# Substitutions in a minibinder against a DUF3168 protein

The target is a DUF3168 domain-containing protein from Gammaproteobacteria.

Target sequence: MIQQLKETLSPLVDGRVFFQVLPEGKGHYPAIVIQFASITPNSALEDTDLDNYRVQLDVYAPQPQPLMVLRKKIEAQIVEAIPFAQRVNAVFGYEADVKLHRLVLELMISSDK

Starting binder: SNLSAPTQRHLAFIREFFDLVANQGVPPDEEATRRNARNMFDRARAKGQSRADLREVRKLLDRSVARVLQ

Predicted structure:
Amino acid sequence: MIQQLKETLSPLVDGRVFFQVLPEGKGHYPAIVIQFASITPNSALEDTDLDNYRVQLDVYAPQPQPLMVLRKKIEAQIVEAIPFAQRVNAVFGYEADVKLHRLVLELMISSDK
Amino acid sequence: SNLSAPTQRHLAFIREFFDLVANQGVPPDEEATRRNARNMFDRARAKGQSRADLREVRKLLDRSVARVLQ
């Protein structure tokens, strides 16, 4: 399931798909970081199904336009290729410390299909 | 041992996630790795899995963190 998500996203960013953190010293963009989204206390009570995982995609680029294009492409690929995933949220931001634009896409992924 | 089906799938998810982290060719982040493991255990506990199931989840998470950070 996570492996399939990585393989589906890889062609969109020339294989620059990582887990947990954006790697140091690999400053080629755009890049995607896949994170296991933090569970909030109230979300744990509202989500009774252990099989449903909230996954966060952080998409980074030094310019905002590639992120606008990638948002549409990623959402289209999820609809077409990943039936066990649903987009929950999309938020655009800027990370001043590293001077990168950041698109945050949140997905709900079911492991029981 | 006779683990519940949701716990078996959660163990498979944990195994897949940490295998991907270990094999991505990028130095792991210790804080993120420990936070991921803590969140995955807390999720199983919050969903009311049995003590036997939680023991197996804890065991896999401890081994996975040790493997990734070593």
């Amino acid at each position: 399931m996570i492996q399939q998500l990585k393989e589906t996203l890889s062609p969109l960013v020339d294989g620059r798909v990582f887990f947990q953190v954006l790697p140091e010293g690999k400053g080629h963009y755009p890049a995607i970081v896949i994170q296991f989204a933090s569970i909030t206390p109230n979300s744990a009570l509202e989500d009774t199904d252990l099989d449903n995982y909230r996954v966060q995609l952080d998409v980074y680029a030094p310019q905002p336009q590639p992120l606008m294009v990638l948002r549409k492409k990623i959402e289209a690929q999820i609809v077409e290729a990943i039936p066990f995933a649903q987009r929950v949220n999309a938020v655009f931001g800027y990370e001043a410390d590293v001077k990168l634009h950041r698109l945050v896409l949140e997905l709900m992924i079911s492991s029981d299909k | 041992s006779n683990l519940s089906a949701p716990t078996q799938r959660h163990l498979a998810f944990i195994r897949e996630f940490f295998d991907l982290v270990a094999n991505q060719g990028v130095p792991p982040d210790e804080e993120a790795t420990r936070r991921n493991a803590r969140n995955m255990f807390d999720r199983a506990r919050a969903k009311g899995q049995s003590r036997a199931d939680l023991r197996e989840v804890r065991k896999l998470l401890d081994r996975s963190v040790a493997r990734v950070l070593q």

Every complex described here is a computed model, and every binding outcome is predicted rather than measured.

## Glutamate 16 to glutamine, proline 28 to glutamine

Glu16, on the binder's first helix, hydrogen bonds to the backbone of target Met1, Ile2 and Gln3, while Pro28, in a binder loop, grazes target Gln20. With glutamine at both positions, the candidate is predicted to bind far more weakly than the start. It has no reliable placement, so neither substitution can be singled out.

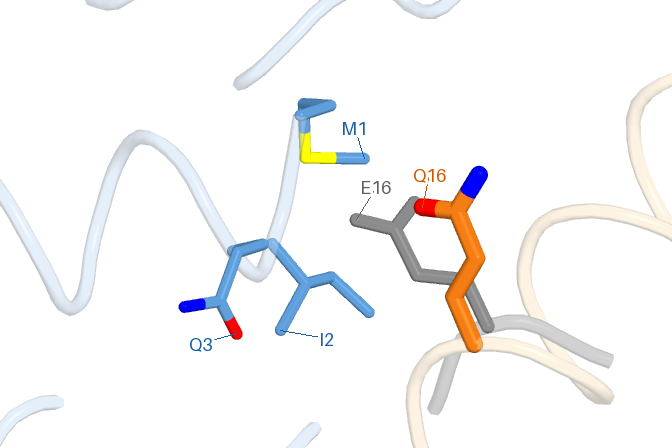
Glutamate 16 (old side chain, gray) to glutamine (new, orange), beside target Met1, Ile2 and Gln3 (blue). The close-ups each come from a single predicted structure, whose polar contacts are dashed; the text counts only contacts that most of the models share.

## Histidine 10 to phenylalanine, asparagine 39 to tyrosine

The binder's His10 lies against target Leu50 and Tyr53, hydrogen bonding to the latter. Asn39, on its second helix, just brushes target Ser38 and Ile39. The modelled interaction gets stronger, making this candidate the incumbent, the design to beat. Phe10 keeps both neighbors without the hydrogen bond, and Tyr39 reaches target Phe36 and Ala37. Either ring could help by burying nonpolar surface.

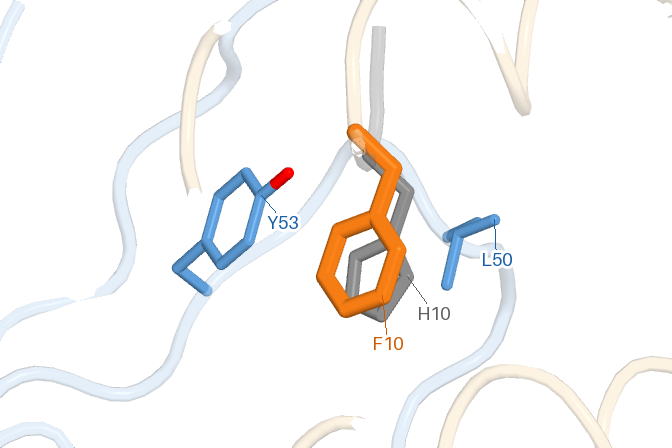
Histidine 10 to phenylalanine, with target Leu50 and Tyr53.

## Glutamate 16 to aspartate, glutamine 24 to methionine

Both original side chains hydrogen bond to target backbone, Glu16 at Ile2 and Gln3, and Gln24 at Phe19. The calculation strongly disfavors the pair and finds no convincing arrangement. Aspartate may be too short, and methionine lacks glutamine's amide.

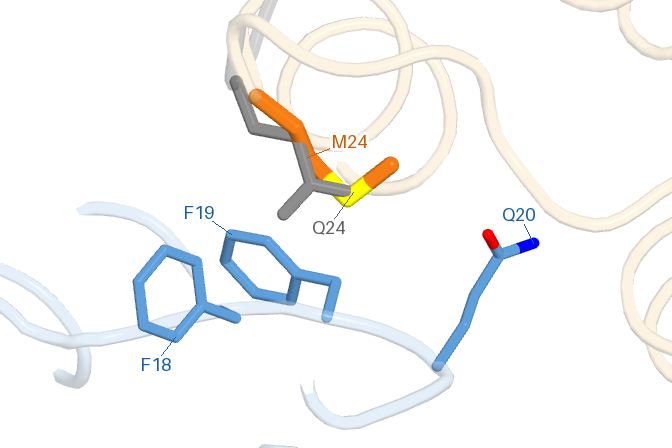
Glutamine 24 to methionine, superposed on the incumbent's pose, near target Phe18, Phe19 and Gln20.

## Alanine 32 to valine

Ala32, on the binder's second helix, rests against target Gln20. The valine candidate is predicted to bind worse. It touches the same residue, so the contacts offer no explanation, though a branched side chain may crowd the site or suit the helix poorly.

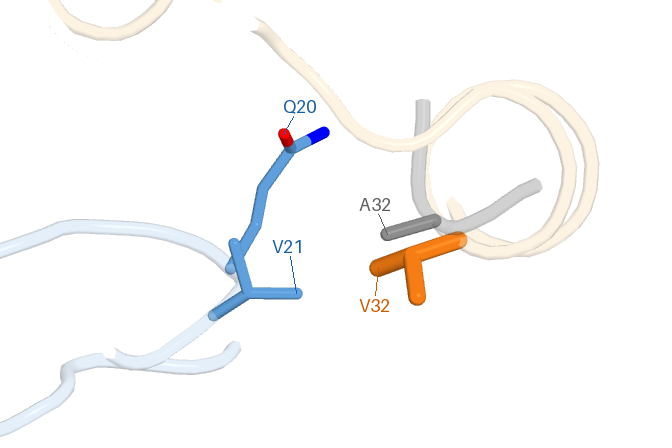
Alanine 32 to valine, beside target Gln20 and Val21.

## Glutamate 16 to leucine, aspartate 29 to isoleucine

Two binder acids become hydrophobic: Glu16, bonded to target Ile2 and Gln3, and the loop residue Asp29, against target Val21. Predicted binding is much weaker, with no dependable pose. Leucine cannot make glutamate's hydrogen bonds, although the isoleucine may share the blame.

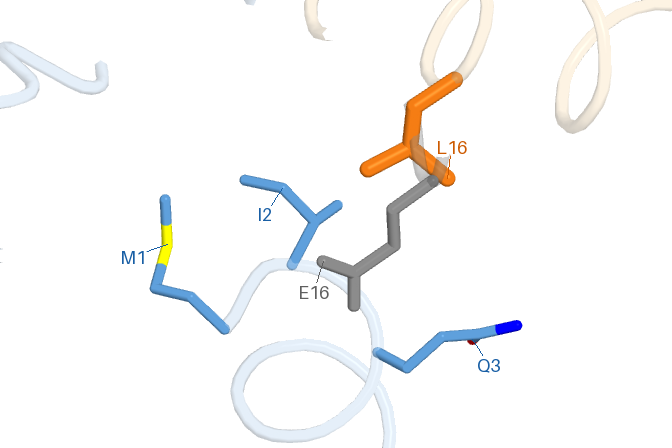
Glutamate 16 to leucine, with target Met1, Ile2 and Gln3.

## Tyrosine 39 to asparagine, arginine 43 to glutamine

Binder Tyr39 covers target Phe36 and Ala37. A turn along, Arg43 forms a salt bridge with target Asp47 and bonds to the backbone of Asp49 and Asn52. Predicted binding hardly changes, and the incumbent stays. Asn39 bonds to the target backbone at Phe36, and Gln43 at Asn52, so new contacts may offset lost ones.

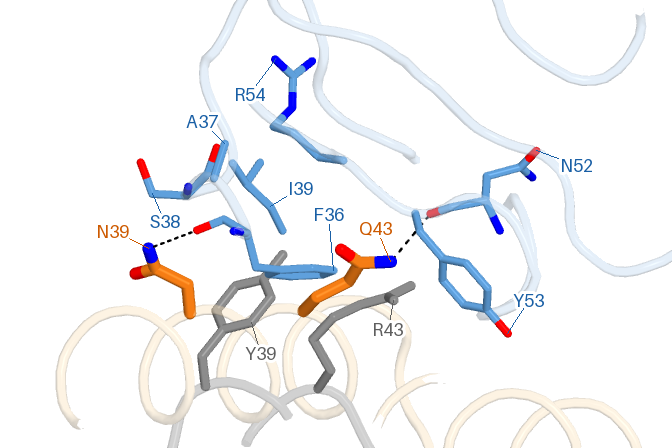
Tyrosine 39 to asparagine and arginine 43 to glutamine, around target Phe36, Ile39 and Asn52.

## Phenylalanine 13 to tyrosine, threonine 33 to valine

Binder Phe13 sits among target Met1, Ile2, Phe36 and Tyr53, while binder Thr33 hydrogen bonds to target Gln20. The modelled interaction gets far weaker. Tyr13 loses Met1, and Val33 scarcely reaches Gln20. Adding a hydroxyl to a greasy site and removing one from a polar contact could each be costly.

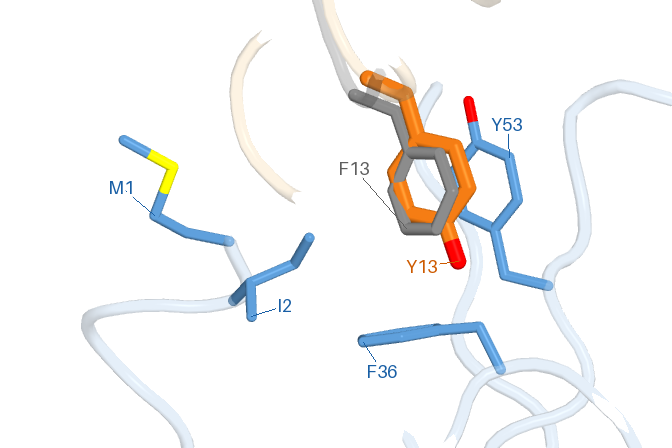
Phenylalanine 13 to tyrosine, among target Met1, Ile2, Phe36 and Tyr53.

## Arginine 43 to tyrosine, lysine 47 to alanine

These second-helix residues both engage the target loop from Asp47 to Leu50, Arg43 with its salt bridge and Lys47 with a bond to the backbone. The candidate is predicted to bind more tightly and becomes the incumbent. Tyr43 keeps the bond to target Asn52 and spreads across Phe36, Ser38, Thr48, Leu50 and Tyr53, while Ala47 still touches target Leu50. Broad aromatic packing plausibly outweighs the lost salt bridge, but the alanine's share is unknown.

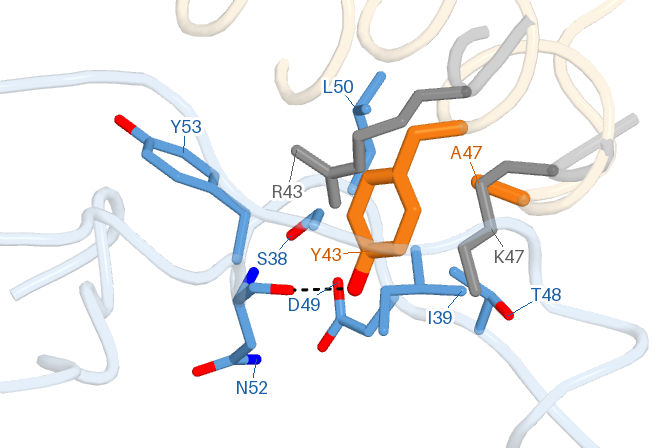
Arginine 43 to tyrosine and lysine 47 to alanine, near target Thr48, Leu50, Asn52 and Tyr53.

## Alanine 46 to methionine

Ala46, late in the binder's second helix, only skims target Thr48. The calculation rates methionine about the same, so it is not kept. The longer side chain reaches target Pro41, a contact that apparently adds little.

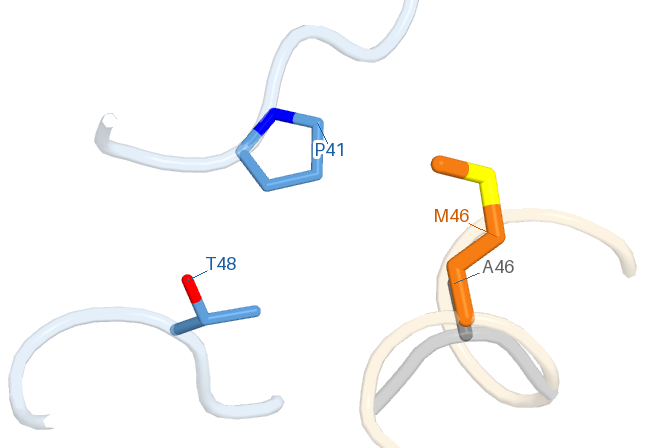
Alanine 46 to methionine, with target Pro41 and Thr48.

## Glutamate 16 to glutamine, alone

In the incumbent, Glu16 bonds to the backbone of target Met1, Ile2 and Gln3. With an amide replacing the acid, the candidate is predicted to bind far worse. Gln16 still touches Ile2 but makes none of those bonds. A target helix begins here, and its exposed backbone NH groups probably want a carboxylate with glutamate's reach. That would also fit the aspartate and leucine candidates.

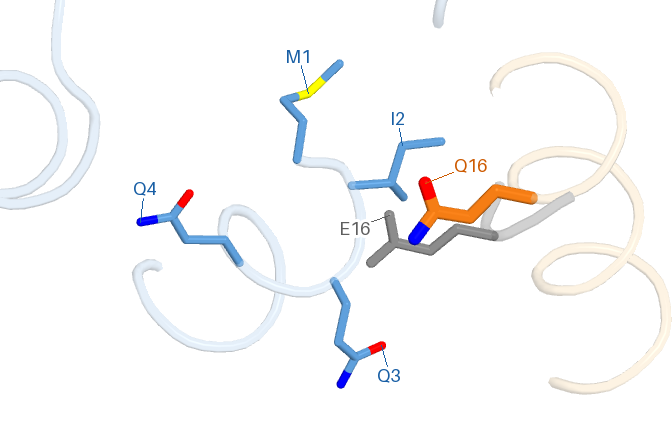
Glutamate 16 to glutamine, beside target Met1 through Gln4.

## Glutamine 24 to isoleucine

Gln24, at the end of the binder's first helix, lies on target Phe19 and bonds to its backbone. Isoleucine is heavily disfavored by the calculation, leaving no trustworthy pose. This target strand likely needs a hydrogen-bonding partner, a role neither isoleucine nor methionine fills.

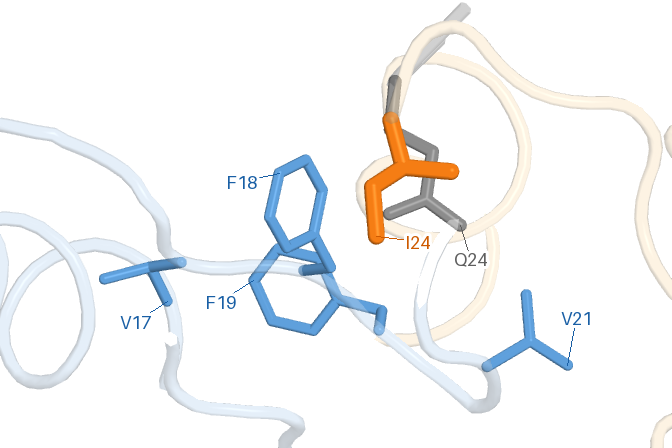
Glutamine 24 to isoleucine, overlaid on the incumbent's pose, near target Phe18 and Phe19.

## Arginine 9 to tyrosine

Arg9, on the binder's first helix, forms a salt bridge with target Asp51 and touches Asp112. The modelled interaction weakens sharply. Tyr9 leans on Asp51 without pairing with its charge, which suggests that this acidic patch prefers a cation.

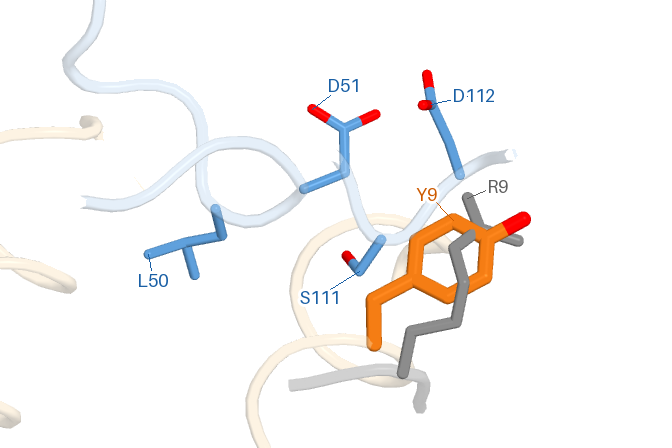
Arginine 9 to tyrosine, with target Asp51 and Asp112.

## Proline 6 to lysine

Early in the same helix, Pro6 contacts target Leu50 and Asp51. The candidate is predicted to bind about as well as the incumbent, which stands. Lys6 keeps both contacts and adds a salt bridge to target Asp49, perhaps too exposed to water to be worth much.

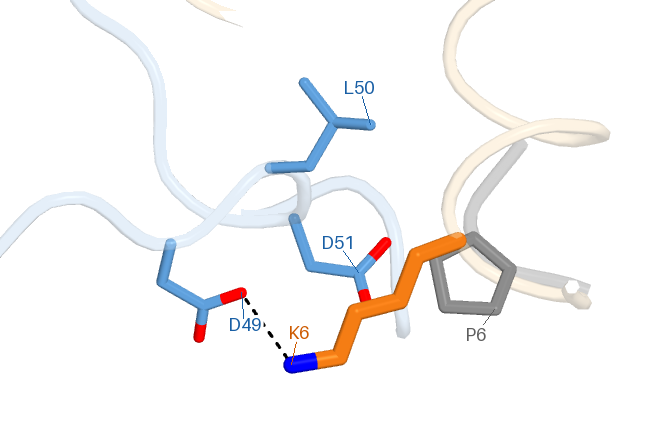
Proline 6 to lysine, beside target Asp49, Leu50 and Asp51.

## Leucine 20 to lysine, glutamine 24 to methionine

Binder Leu20 nestles against target Ile2, Gln3 and Phe19, a turn from Gln24 and its bond to the target backbone. Predicted binding is far weaker, and the binder's placement becomes uncertain. A charge among nonpolar neighbors may hurt, but losing the Gln24 amide could be enough.

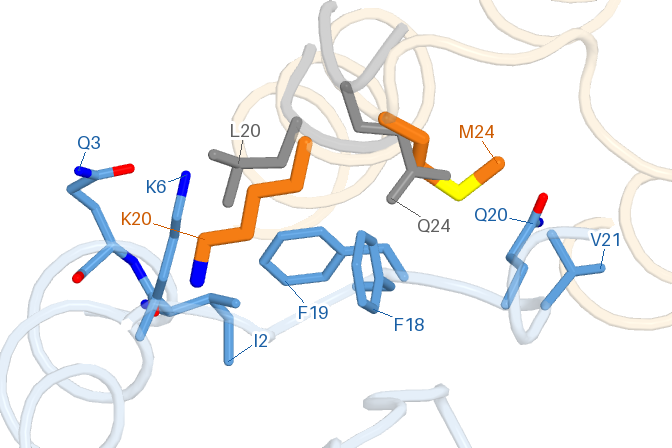
Leucine 20 to lysine and glutamine 24 to methionine, placed on the incumbent's pose, near target Ile2, Gln3 and Phe19.

## Alanine 32 to glycine

This substitution removes the binder methyl group that meets target Gln20. The modelled interaction is essentially unchanged, and alanine stays. Gly32 makes only glancing contact. Taken with valine, this suggests that being small matters more here than the contact itself.

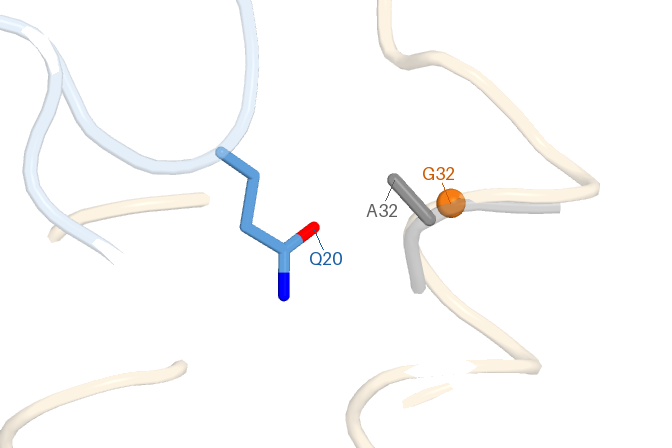
Alanine 32 to glycine, next to target Gln20.

## Glutamine 49 to phenylalanine

Gln49, in the loop after the binder's second helix, lies against target Leu50. The calculation favors phenylalanine, and this candidate becomes the incumbent. Phe49 meets the same leucine, probably as a better nonpolar match. Nearby shifts may also count: binder Phe10, Tyr43 and Ala44 leave Leu50, and Phe10 gains a backbone hydrogen bond with target Tyr53.

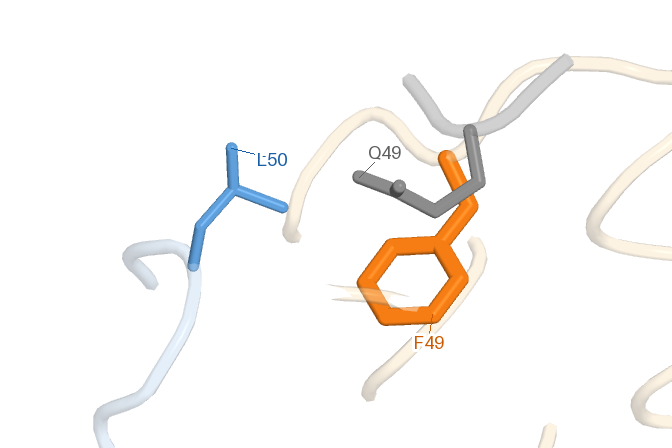
Glutamine 49 to phenylalanine, beside target Leu50.

## Phenylalanine 10 to leucine, aspartate 29 to arginine

Binder Phe10 now sits against target Phe36 and Tyr53, and binder Asp29 against target Val21. This candidate is predicted to bind much more weakly and settles into no credible pose. Leucine may fill the aromatic site poorly, or arginine may disturb the loop; the two cannot be separated.

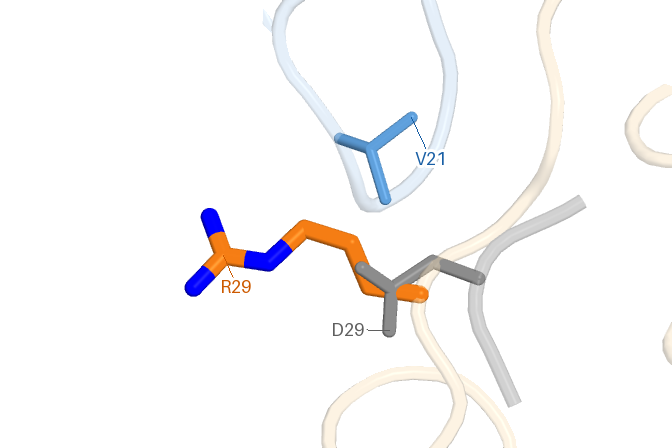
Aspartate 29 to arginine, beside target Val21.

## What this target wants from a binder

The best design is predicted to bind far more tightly than the start, with a confidently modelled interface. It carries histidine 10 to phenylalanine, asparagine 39 to tyrosine, arginine 43 to tyrosine, lysine 47 to alanine and glutamine 49 to phenylalanine.

Final binder: SNLSAPTQRFLAFIREFFDLVANQGVPPDEEATRRNARYMFDYARAAGFSRADLREVRKLLDRSVARVLQ

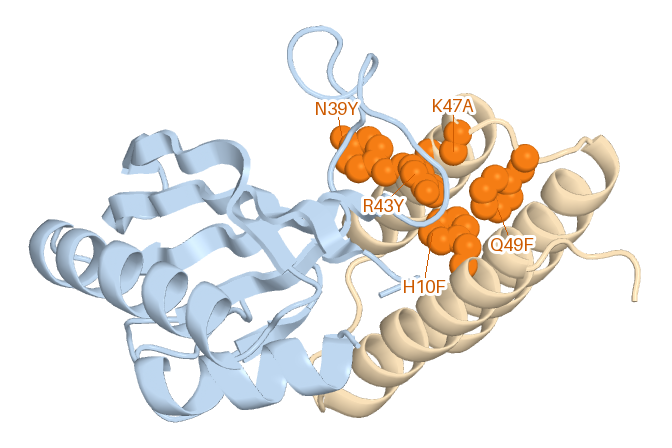
The final complex, with the target pale blue, the binder pale orange and the substituted side chains as orange spheres.

The predictions favor keeping three polar anchors on the binder, each tested alone: Glu16 at the start of the target's helix, Gln24 on the backbone of target Phe19, and Arg9 against target Asp51.

Around these they favor nonpolar packing, with binder rings at 10, 13, 39 and 43 gathered on the target's Phe36 and Tyr53 patch, Phe49 and Ala47 on target Leu50, and Leu20 against target Ile2 and Phe19. Only Phe49 is tested alone; the others rest on paired substitutions.

The calculation disfavors neutralizing Glu16 or Arg9, making Gln24 hydrophobic, or enlarging binder position 32 to valine. Extra contacts from lysine at 6 or methionine at 46 bring no predicted gain.